# Mutating a minibinder against a MarR family regulator

The target was a MarR family transcriptional regulator from Bacillota, possibly a single domain of the full protein. MarR proteins typically recognize DNA through a winged helix-turn-helix fold.

Target sequence: MKKTFLMAIYPYLLKQYNIMFETIQKKYQITQIEIDVLAFLANNPEYHHAQDIVNIRGISKAYVSCSLDKLVKRGLVERQVDNENRRCNCLFVTPYANELIKEIRAVQDNYNEIAYQGLSDQDKEQFNRLISQIYENLGGNNNE

Starting 85-residue binder: GPLASTPDLKTPEGREAAVKQAAEGLEEILKNAEEYKEEDIEALKKLLEKAQNAKTASEKRFALRSFYRRYNYAVATKKGKDYDF

Co-folded model of the target and the binder:
Amino acid sequence: MKKTFLMAIYPYLLKQYNIMFETIQKKYQITQIEIDVLAFLANNPEYHHAQDIVNIRGISKAYVSCSLDKLVKRGLVERQVDNENRRCNCLFVTPYANELIKEIRAVQDNYNEIAYQGLSDQDKEQFNRLISQIYENLGGNNNE
Amino acid sequence: GPLASTPDLKTPEGREAAVKQAAEGLEEILKNAEEYKEEDIEALKKLLEKAQNAKTASEKRFALRSFYRRYNYAVATKKGKDYDF
Repeated sequence: MKKTFLMAIYPYLLKQYNIMFETIQKKYQITQIEIDVLAFLANNPEYHHAQDIVNIRGISKAYVSCSLDKLVKRGLVERQVDNENRRCNCLFVTPYANELIKEIRAVQDNYNEIAYQGLSDQDKEQFNRLISQIYENLGGNNNE
Repeated sequence: GPLASTPDLKTPEGREAAVKQAAEGLEEILKNAEEYKEEDIEALKKLLEKAQNAKTASEKRFALRSFYRRYNYAVATKKGKDYDF
């Protein structure tokens, strides 16, 4: 097994993930980055801010900002001032995004079913633990 | 769907209707509590209480939006289902 295999495999896994969203991109006239931002907000309810998306999802600040502006204009995301921290806006998915989010989650389900085929629950747990350690070693979870 | 009829949070009547809807949603979750993560149930209880006790329209909207978001996630991840992103 090649020692550089992780670095070759990661771009391929991401590419396959993104390809599976092409039908949604066309149906809703929405980019992959906008899908990623919306999915992050829907699937990570403890995170409220654009900076969380930058830090955790690893999408550049410019792309996150641009995507949020488009999502807000379409009524899929709403910004509200955080009364406890007025310097920041909290981000919320709206009810108008519910059908899109259901379709996004269905694609995520299908991707996971294909990608983890043949792996036991113990295998998946071990994989998640190992990849999480690598993520942390590279500065992941170092949220402000 | 039921989310397409979400009350207008910009009006007092809409906010009160949303509080009632949130309470009904939490009651349904509690009927099947074993299917949901304990931390989601606790977060939803706290958010509903915050919405009920909010002193301003802005605070009430914030709590209701937070509740809706957590509720959508809790339902989607019931029975041990999970999403990384």

The target's site spanned strands bearing Glu78, Gln80, Phe92 and Val93, loops bearing Pro45, His48 and Asn83, and helices bearing Asn43, Pro95, Asn98, Arg105, Gln108 and Asp109. The binder met it mainly with its third helix and C-terminal tail.

All structures and outcomes here came from prediction, with nothing measured in a lab. Every mutation was in the binder, and each mutant was built from and compared with the running best, initially the starting design.

## L3V + Y73V

L3V + Y73V was computed to be strongly unfavorable. The binder's Leu3, in the N-terminal loop, had rested on target Pro95, while its Tyr73, in helix 3, had covered target Asn43 and Pro45. The mutant could not be placed reliably. Valine's shorter reach may have cost either contact.

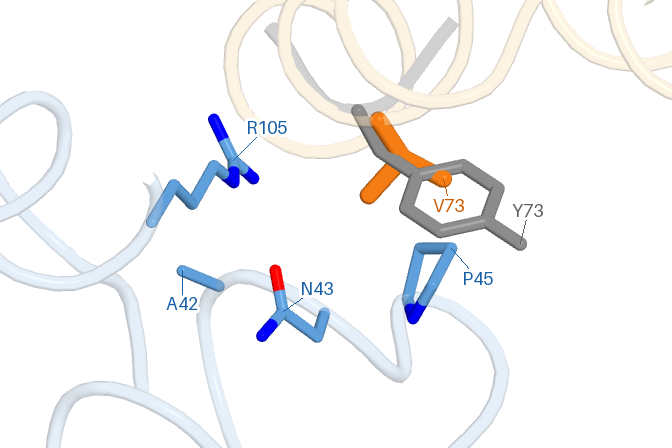
Y73V laid onto the earlier pose near target Asn43 and Pro45, with the old side chain gray, the new one orange and target residues blue. Dashes in these pictures mark polar contacts in a single prediction; the description keeps to bonds found in a majority of the models.

## Y73R

On its own, Y73R was heavily disfavored by the calculation. Again, no trustworthy binding geometry emerged. Arginine has ample length, so the likelier loss was the flat ring that had lain against target Asn43 and Pro45.

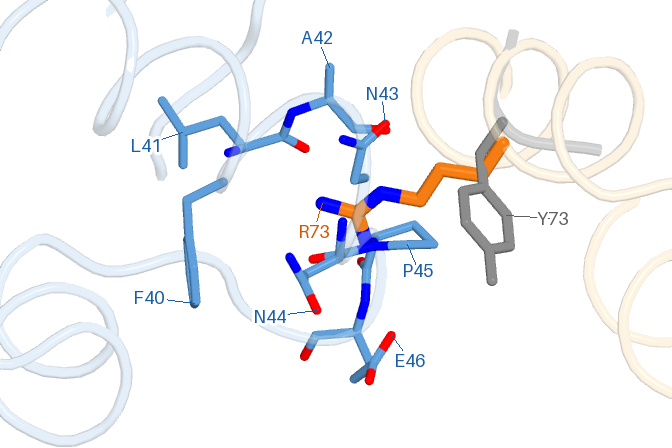
Y73R overlaid on the earlier pose, near target Asn43, Pro45 and Glu46.

## R61A + S66N

The R61A + S66N mutant was predicted to bind far more weakly. In helix 3, the binder's Arg61 had only grazed target Gln80, and its Ser66 target Phe92. Such faint contacts did not explain the result, and the mutant's placement was too uncertain to offer clues.

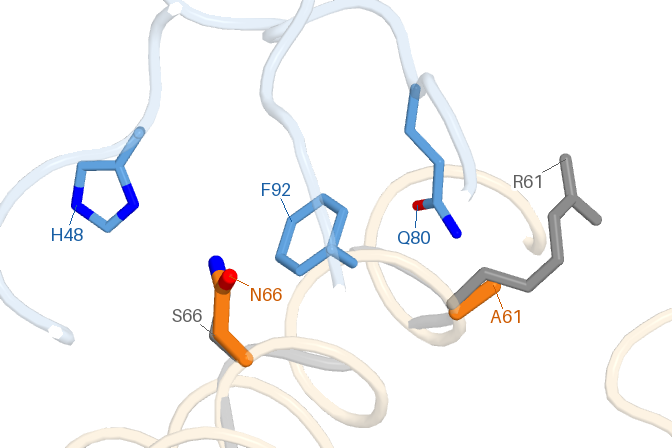
R61A + S66N overlaid on the earlier pose, near target His48, Gln80 and Phe92.

## R65Y

R65Y was computed to be about neutral and was not kept. The binder's Arg65, in helix 3, had formed a salt bridge with target Glu78 and leaned on target Phe92. Tyrosine lay against both, plus target Gln80, perhaps making up in surface contact what it lost in charge pairing.

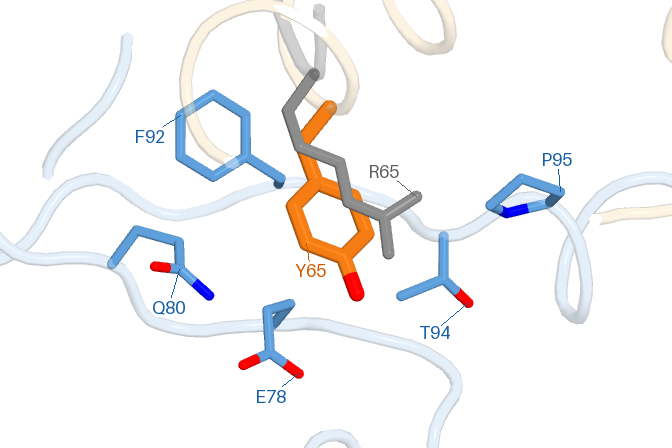
R65Y beside target Glu78, Gln80 and Phe92.

## N53K + T56S

The calculation was essentially indifferent to N53K + T56S. Neither position, in helix 2 and the following loop, engaged the target consistently before or after. The binder's Ser58 and Arg65 gained hydrogen bonds to target Gln80, without a clear benefit, and the running best stayed unchanged.

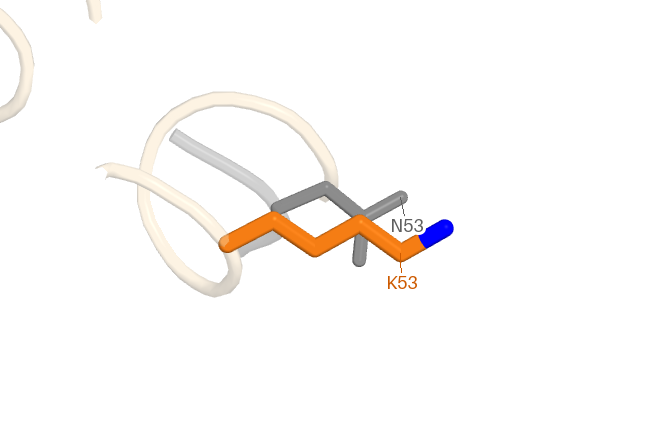
N53K, with no target residue close enough to be drawn.

## S58R + Y83F

S58R + Y83F was expected to hurt. The binder's Ser58, in helix 3, had just brushed target Asn83. Its tail residue Tyr83 had nestled among target Asn43, Arg105, Gln108 and Asp109, hydrogen bonding to the last. Phenylalanine lacks the hydroxyl for that bond, but the mutant's position was uncertain, and the bulky arginine could also have been responsible.

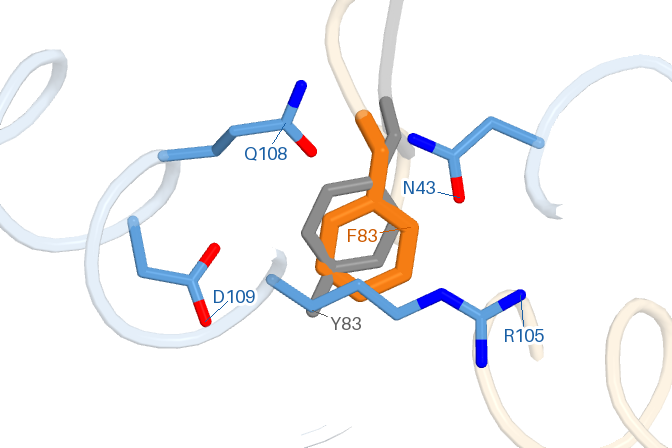
Y83F among target Asn43, Arg105, Gln108 and Asp109.

## Y83H

Y83H was predicted to destabilize the complex severely, and no dependable arrangement was found. Histidine is aromatic and polar but shorter than tyrosine, so it probably could not both fill the space and reach target Asp109.

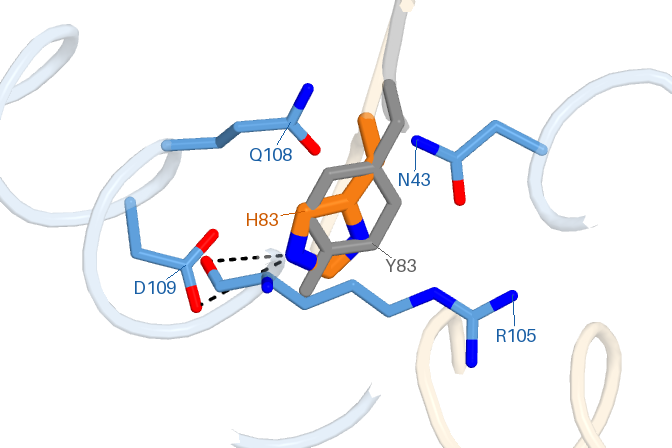
Y83H with target Asn43, Arg105, Gln108 and Asp109.

## D40N + K78P

D40N + K78P was favored by the calculation and became the running best. Neither binder position, in helix 2 and the tail respectively, held a lasting contact before or after. Elsewhere, the binder's Ser58 and Arg65 gained hydrogen bonds to target Gln80, and its Arg70 paired with target Glu46.

Proline might have stiffened the tail, but similar Gln80 bonds had brought no benefit with N53K + T56S, and the cause remained unclear.

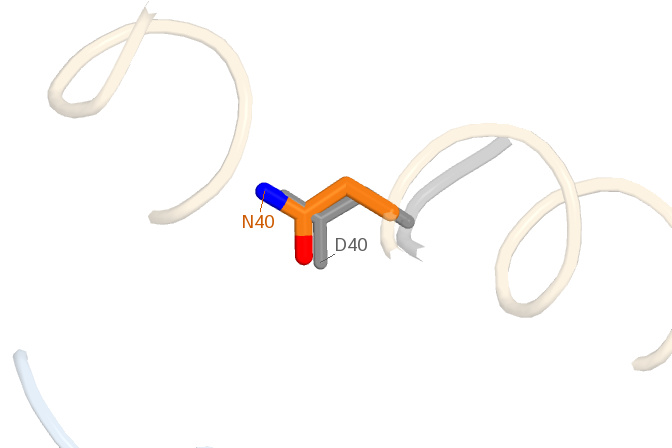
D40N, too far from the target for any of its residues to be drawn.

## F62R + F85M

Predicted binding was little changed by F62R + F85M, which was not kept. In helix 3, the binder's Phe62 had covered target Gln80, Asp82, Cys90 and Phe92, whereas arginine only skimmed target Gln80 and Asn83.

At the binder's C-terminus, methionine traded phenylalanine's contacts with target Phe40 and Arg57 for target Tyr17, keeping the backbone hydrogen bonds to target Asn43 and Gln108. Neither ring appeared essential.

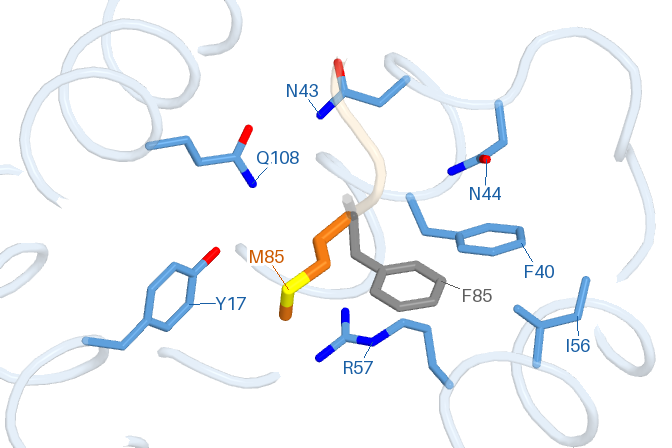
F85M near target Tyr17, Phe40, Asn43, Arg57 and Gln108.

## T6S

T6S was predicted to stabilize the complex and was carried forward. Serine, a methyl group smaller than threonine, kept the N-terminal loop against target Pro95. The binder's Asn72 gained a backbone hydrogen bond to target Arg105, while its Tyr68 lost a hydrogen bond to target Asn98. This exchange did not clearly explain the gain.

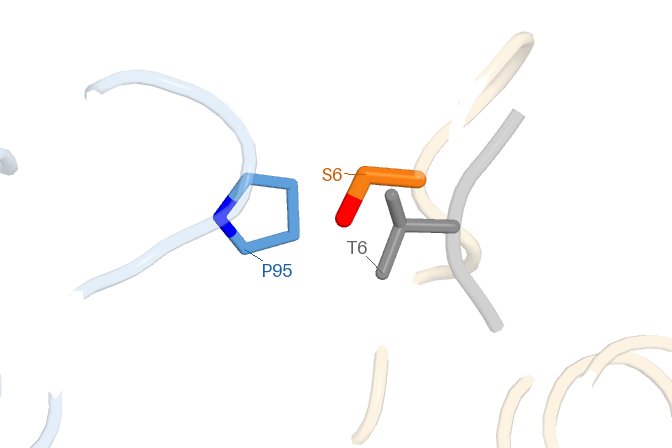
T6S next to target Pro95.

## R65D + R69K

R65D + R69K was computed to be unfavorable. Aspartate kept contact with target Gln80 and Phe92 but lost the salt bridge to target Glu78, which the binder's Arg61 took over.

The binder's Arg69, in helix 3, had hydrogen bonded to target His48 and the backbone of target Leu41, Asn44, Tyr47 and Leu91. Lysine retained only the Tyr47 bond. Either that thinned network or a negative charge near target Glu78 could have been the cost.

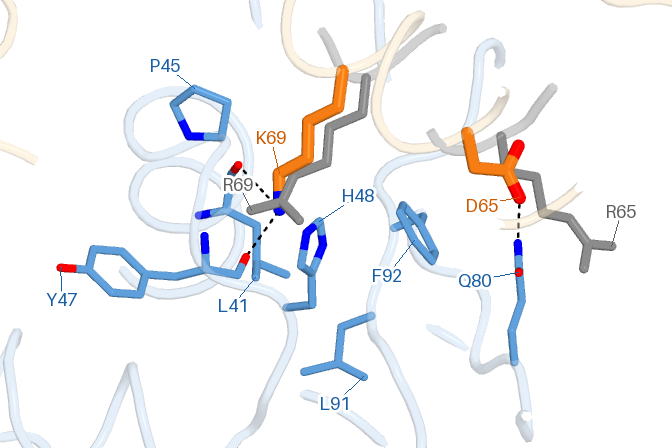
R65D + R69K near target Leu41, Tyr47, His48, Gln80 and Phe92.

## R65K + K81R

Although both mutations preserved charge, R65K + K81R was predicted to bind more weakly. The binder's Lys65 reproduced arginine's contacts with target Glu78, Gln80 and Phe92. In the tail, however, Arg81 lost the salt bridge that lysine had made with target Asp109, making it the likelier culprit. The binder's Tyr68 also slipped off target Val93 and Thr94.

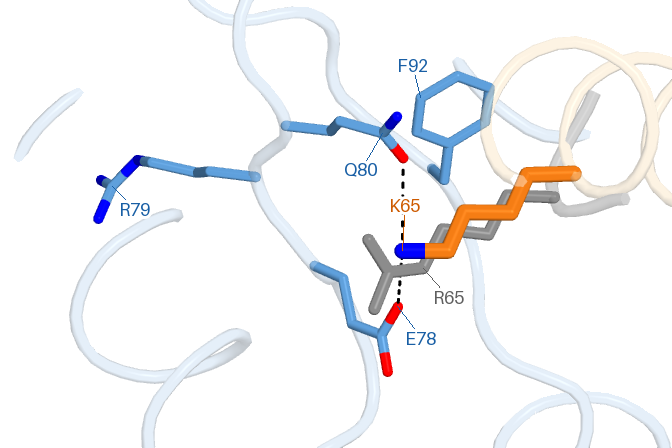
R65K beside target Glu78, Gln80 and Phe92.

## N72A

The calculation strongly disfavored N72A. The binder's Asn72, in helix 3, had hydrogen bonded to target Asn98 and Arg105, while alanine hardly reached Arg105. A new bond from the binder's Tyr68 to target Asn98 did not compensate, suggesting that the small amide was an important polar anchor.

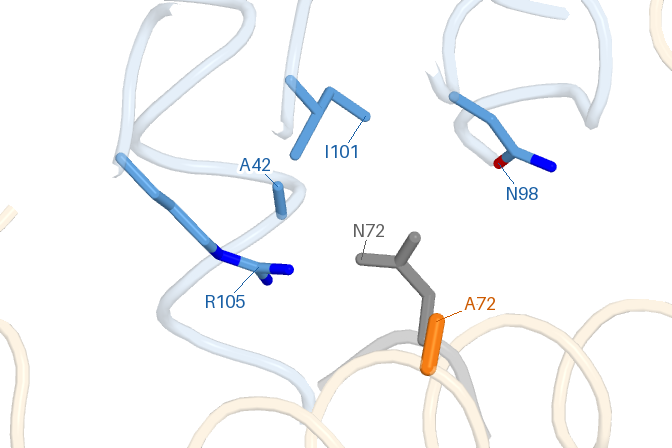
N72A facing target Asn98, Ile101 and Arg105.

## Y68I

Y68I was expected to hurt badly. The binder's Tyr68, in helix 3, had stretched across target Val93, Thr94 and Pro95, but isoleucine kept no consistent contact. The binder's Asn72 also lost its bond to target Asn98. A short, branched side chain apparently could not span this patch.

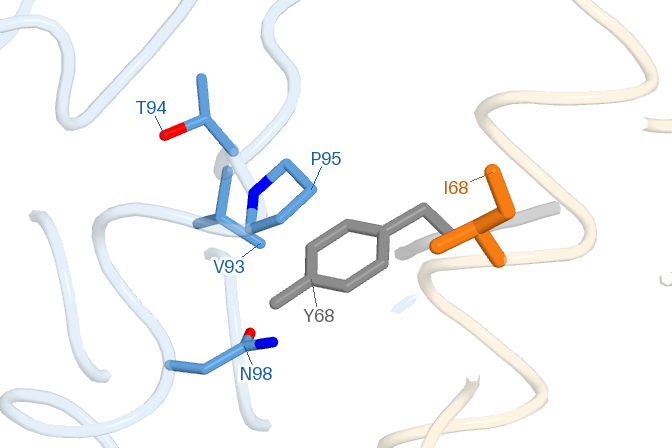
Y68I near target Val93, Thr94, Pro95 and Asn98.

## R70Y + N72Y

R70Y + N72Y was predicted to destabilize the complex greatly. The binder's Tyr70, in helix 3, touched target Pro45 as arginine had. Its Tyr72 lost asparagine's hydrogen bonds to target Asn98 and Arg105, and its Phe85 lost a backbone bond to target Asn43. Given N72A, position 72 was the stronger suspect, with added bulk seemingly no substitute for the amide.

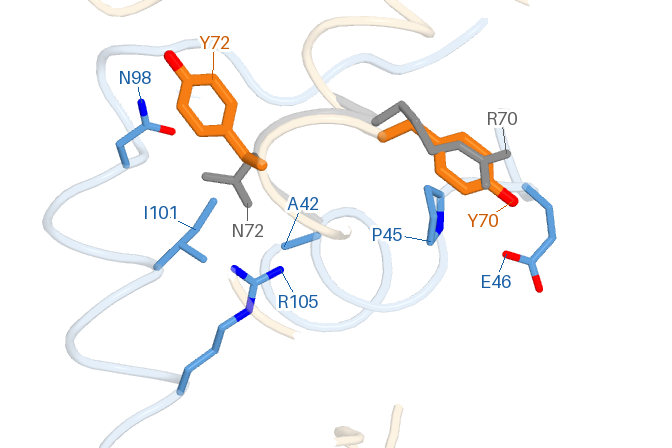
R70Y + N72Y near target Pro45, Asn98 and Arg105.

## Y73H + D84E

Y73H + D84E was computed to be highly unfavorable. Histidine kept the contacts with target Asn43 and Pro45 and even added a hydrogen bond to the Asn43 backbone. Tail position 84 stayed free of the target.

Losses elsewhere, including the binder's Asn72 backbone bond to target Arg105, did not readily explain so large a drop. It fitted a preference for tyrosine at 73, though D84E could not be cleared.

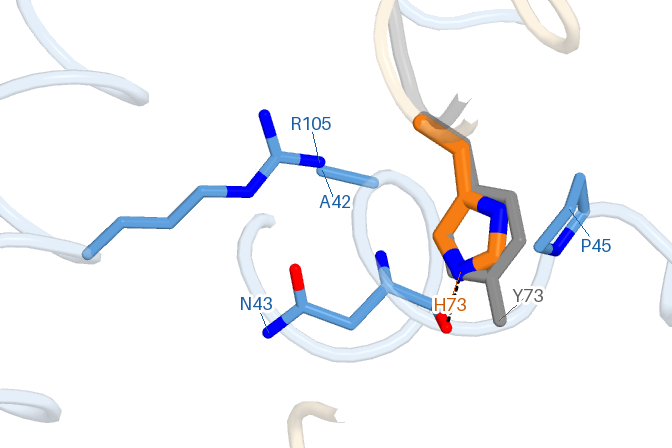
Y73H beside target Ala42, Asn43, Pro45 and Arg105.

## Y68F

The Y68F mutant was predicted to bind more weakly, though the penalty was smaller than for Y68I. Despite keeping the ring, phenylalanine lost its hold on target Val93, Thr94 and Pro95. Tyrosine's hydroxyl may have helped seat the ring, although its bond to target Asn98 came and went between designs and was absent in the running best.

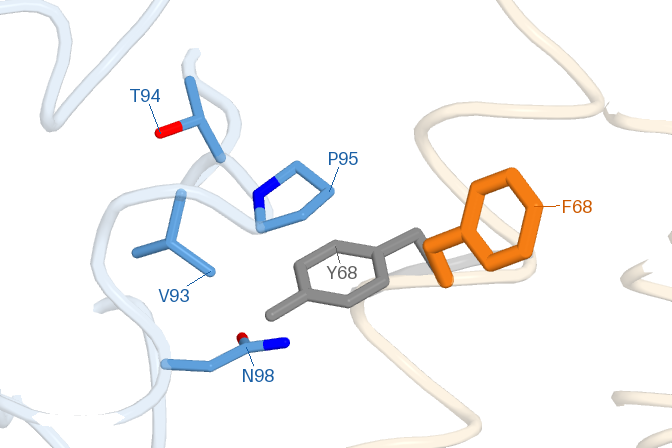
Y68F near target Val93, Thr94, Pro95 and Asn98.

## R69N

R69N was computed to be favorable and became the running best. Arginine's extensive hydrogen bonding disappeared, as did the bond between the binder's Asn72 and target Asn98. Instead, asparagine settled against target Phe92 and Val93 and hydrogen bonded to the Val93 backbone.

A short, neutral amide may have suited this strand better than a long, charged side chain, which is costly to strip of water. That would also fit lysine's poor showing alongside R65D.

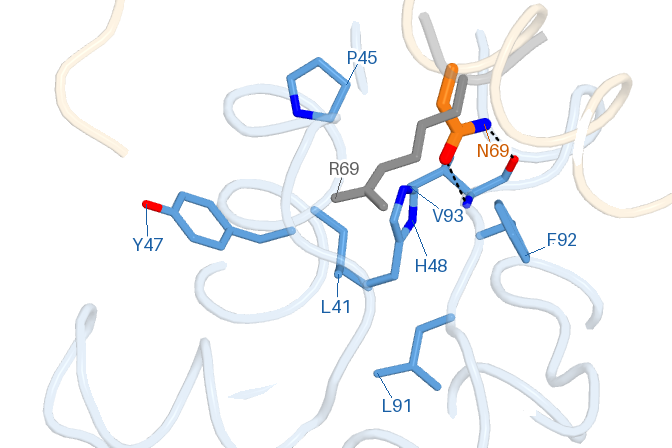
R69N with target Leu41, Pro45, His48, Phe92 and Val93.

## F62N + R65S

F62N + R65S was predicted to bind more tightly and was kept. The binder's Asn62 replaced phenylalanine's contacts with target Gln80, Cys90 and Phe92 with hydrogen bonds to target Gln80 and Asn83. Its Ser65 still bonded to target Gln80 and touched Phe92, while its Arg61 took over the salt bridge to target Glu78.

The binder's Ser58 switched from target Gln80 to Asn83, which the binder's Glu59 also contacted. Smaller polar residues seemed to suit this surface, though neither mutation could be credited alone.

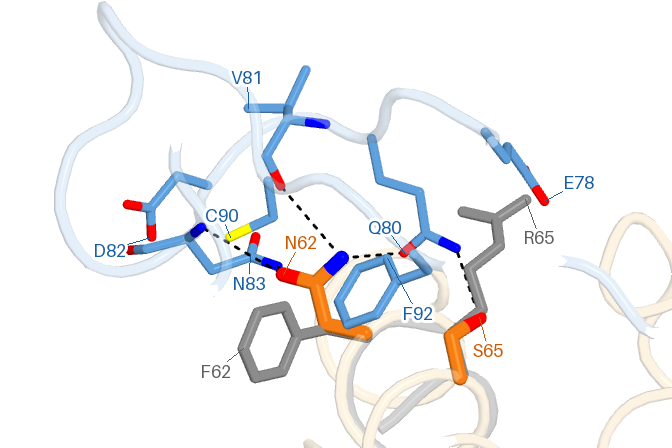
F62N + R65S near target Glu78, Gln80, Asn83 and Phe92.

## What the target wanted from a binder

The best design overall carried T6S, D40N, F62N, R65S, R69N and K78P. It had a confidently modelled interface and was predicted to bind far more tightly than the starting design.

Final sequence: GPLASSPDLKTPEGREAAVKQAAEGLEEILKNAEEYKEENIEALKKLLEKAQNAKTASEKRNALSSFYNRYNYAVATPKGKDYDF

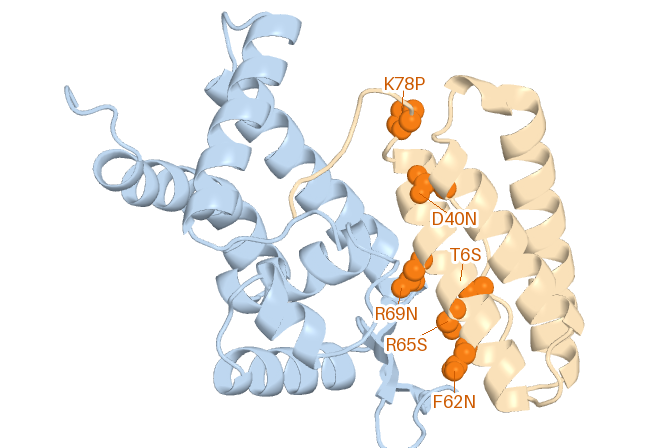
The final complex, with the target pale blue, the binder pale orange and side chains that differ from the start as orange spheres.

The predictions favored keeping three binder tyrosines: Tyr68 against target Pro95, Tyr73 over target Asn43 and Pro45, and Tyr83 beside target Arg105 and Asp109. They also favored the binder's Asn72 as a compact partner for target Arg105 and, less certainly, its Lys81 opposite target Asp109.

Along the target's strands, the calculations preferred short, neutral, polar side chains: asparagine at binder position 69 for the backbone of target Val93, and Asn62 with Ser65 around target Gln80. The binder's Arg61 then supplied the charge for target Glu78. At the chain ends, serine was favored at position 6, and position 85 kept its backbone hydrogen bonds with either phenylalanine or methionine.

The predictions argued against replacing the three tyrosines, even with other aromatics, against removing the amide at 72, and tentatively against an acid at 65. They also gave no reason to simply maximize hydrogen bonds, since a short side chain suited to its patch outperformed a far better-connected arginine.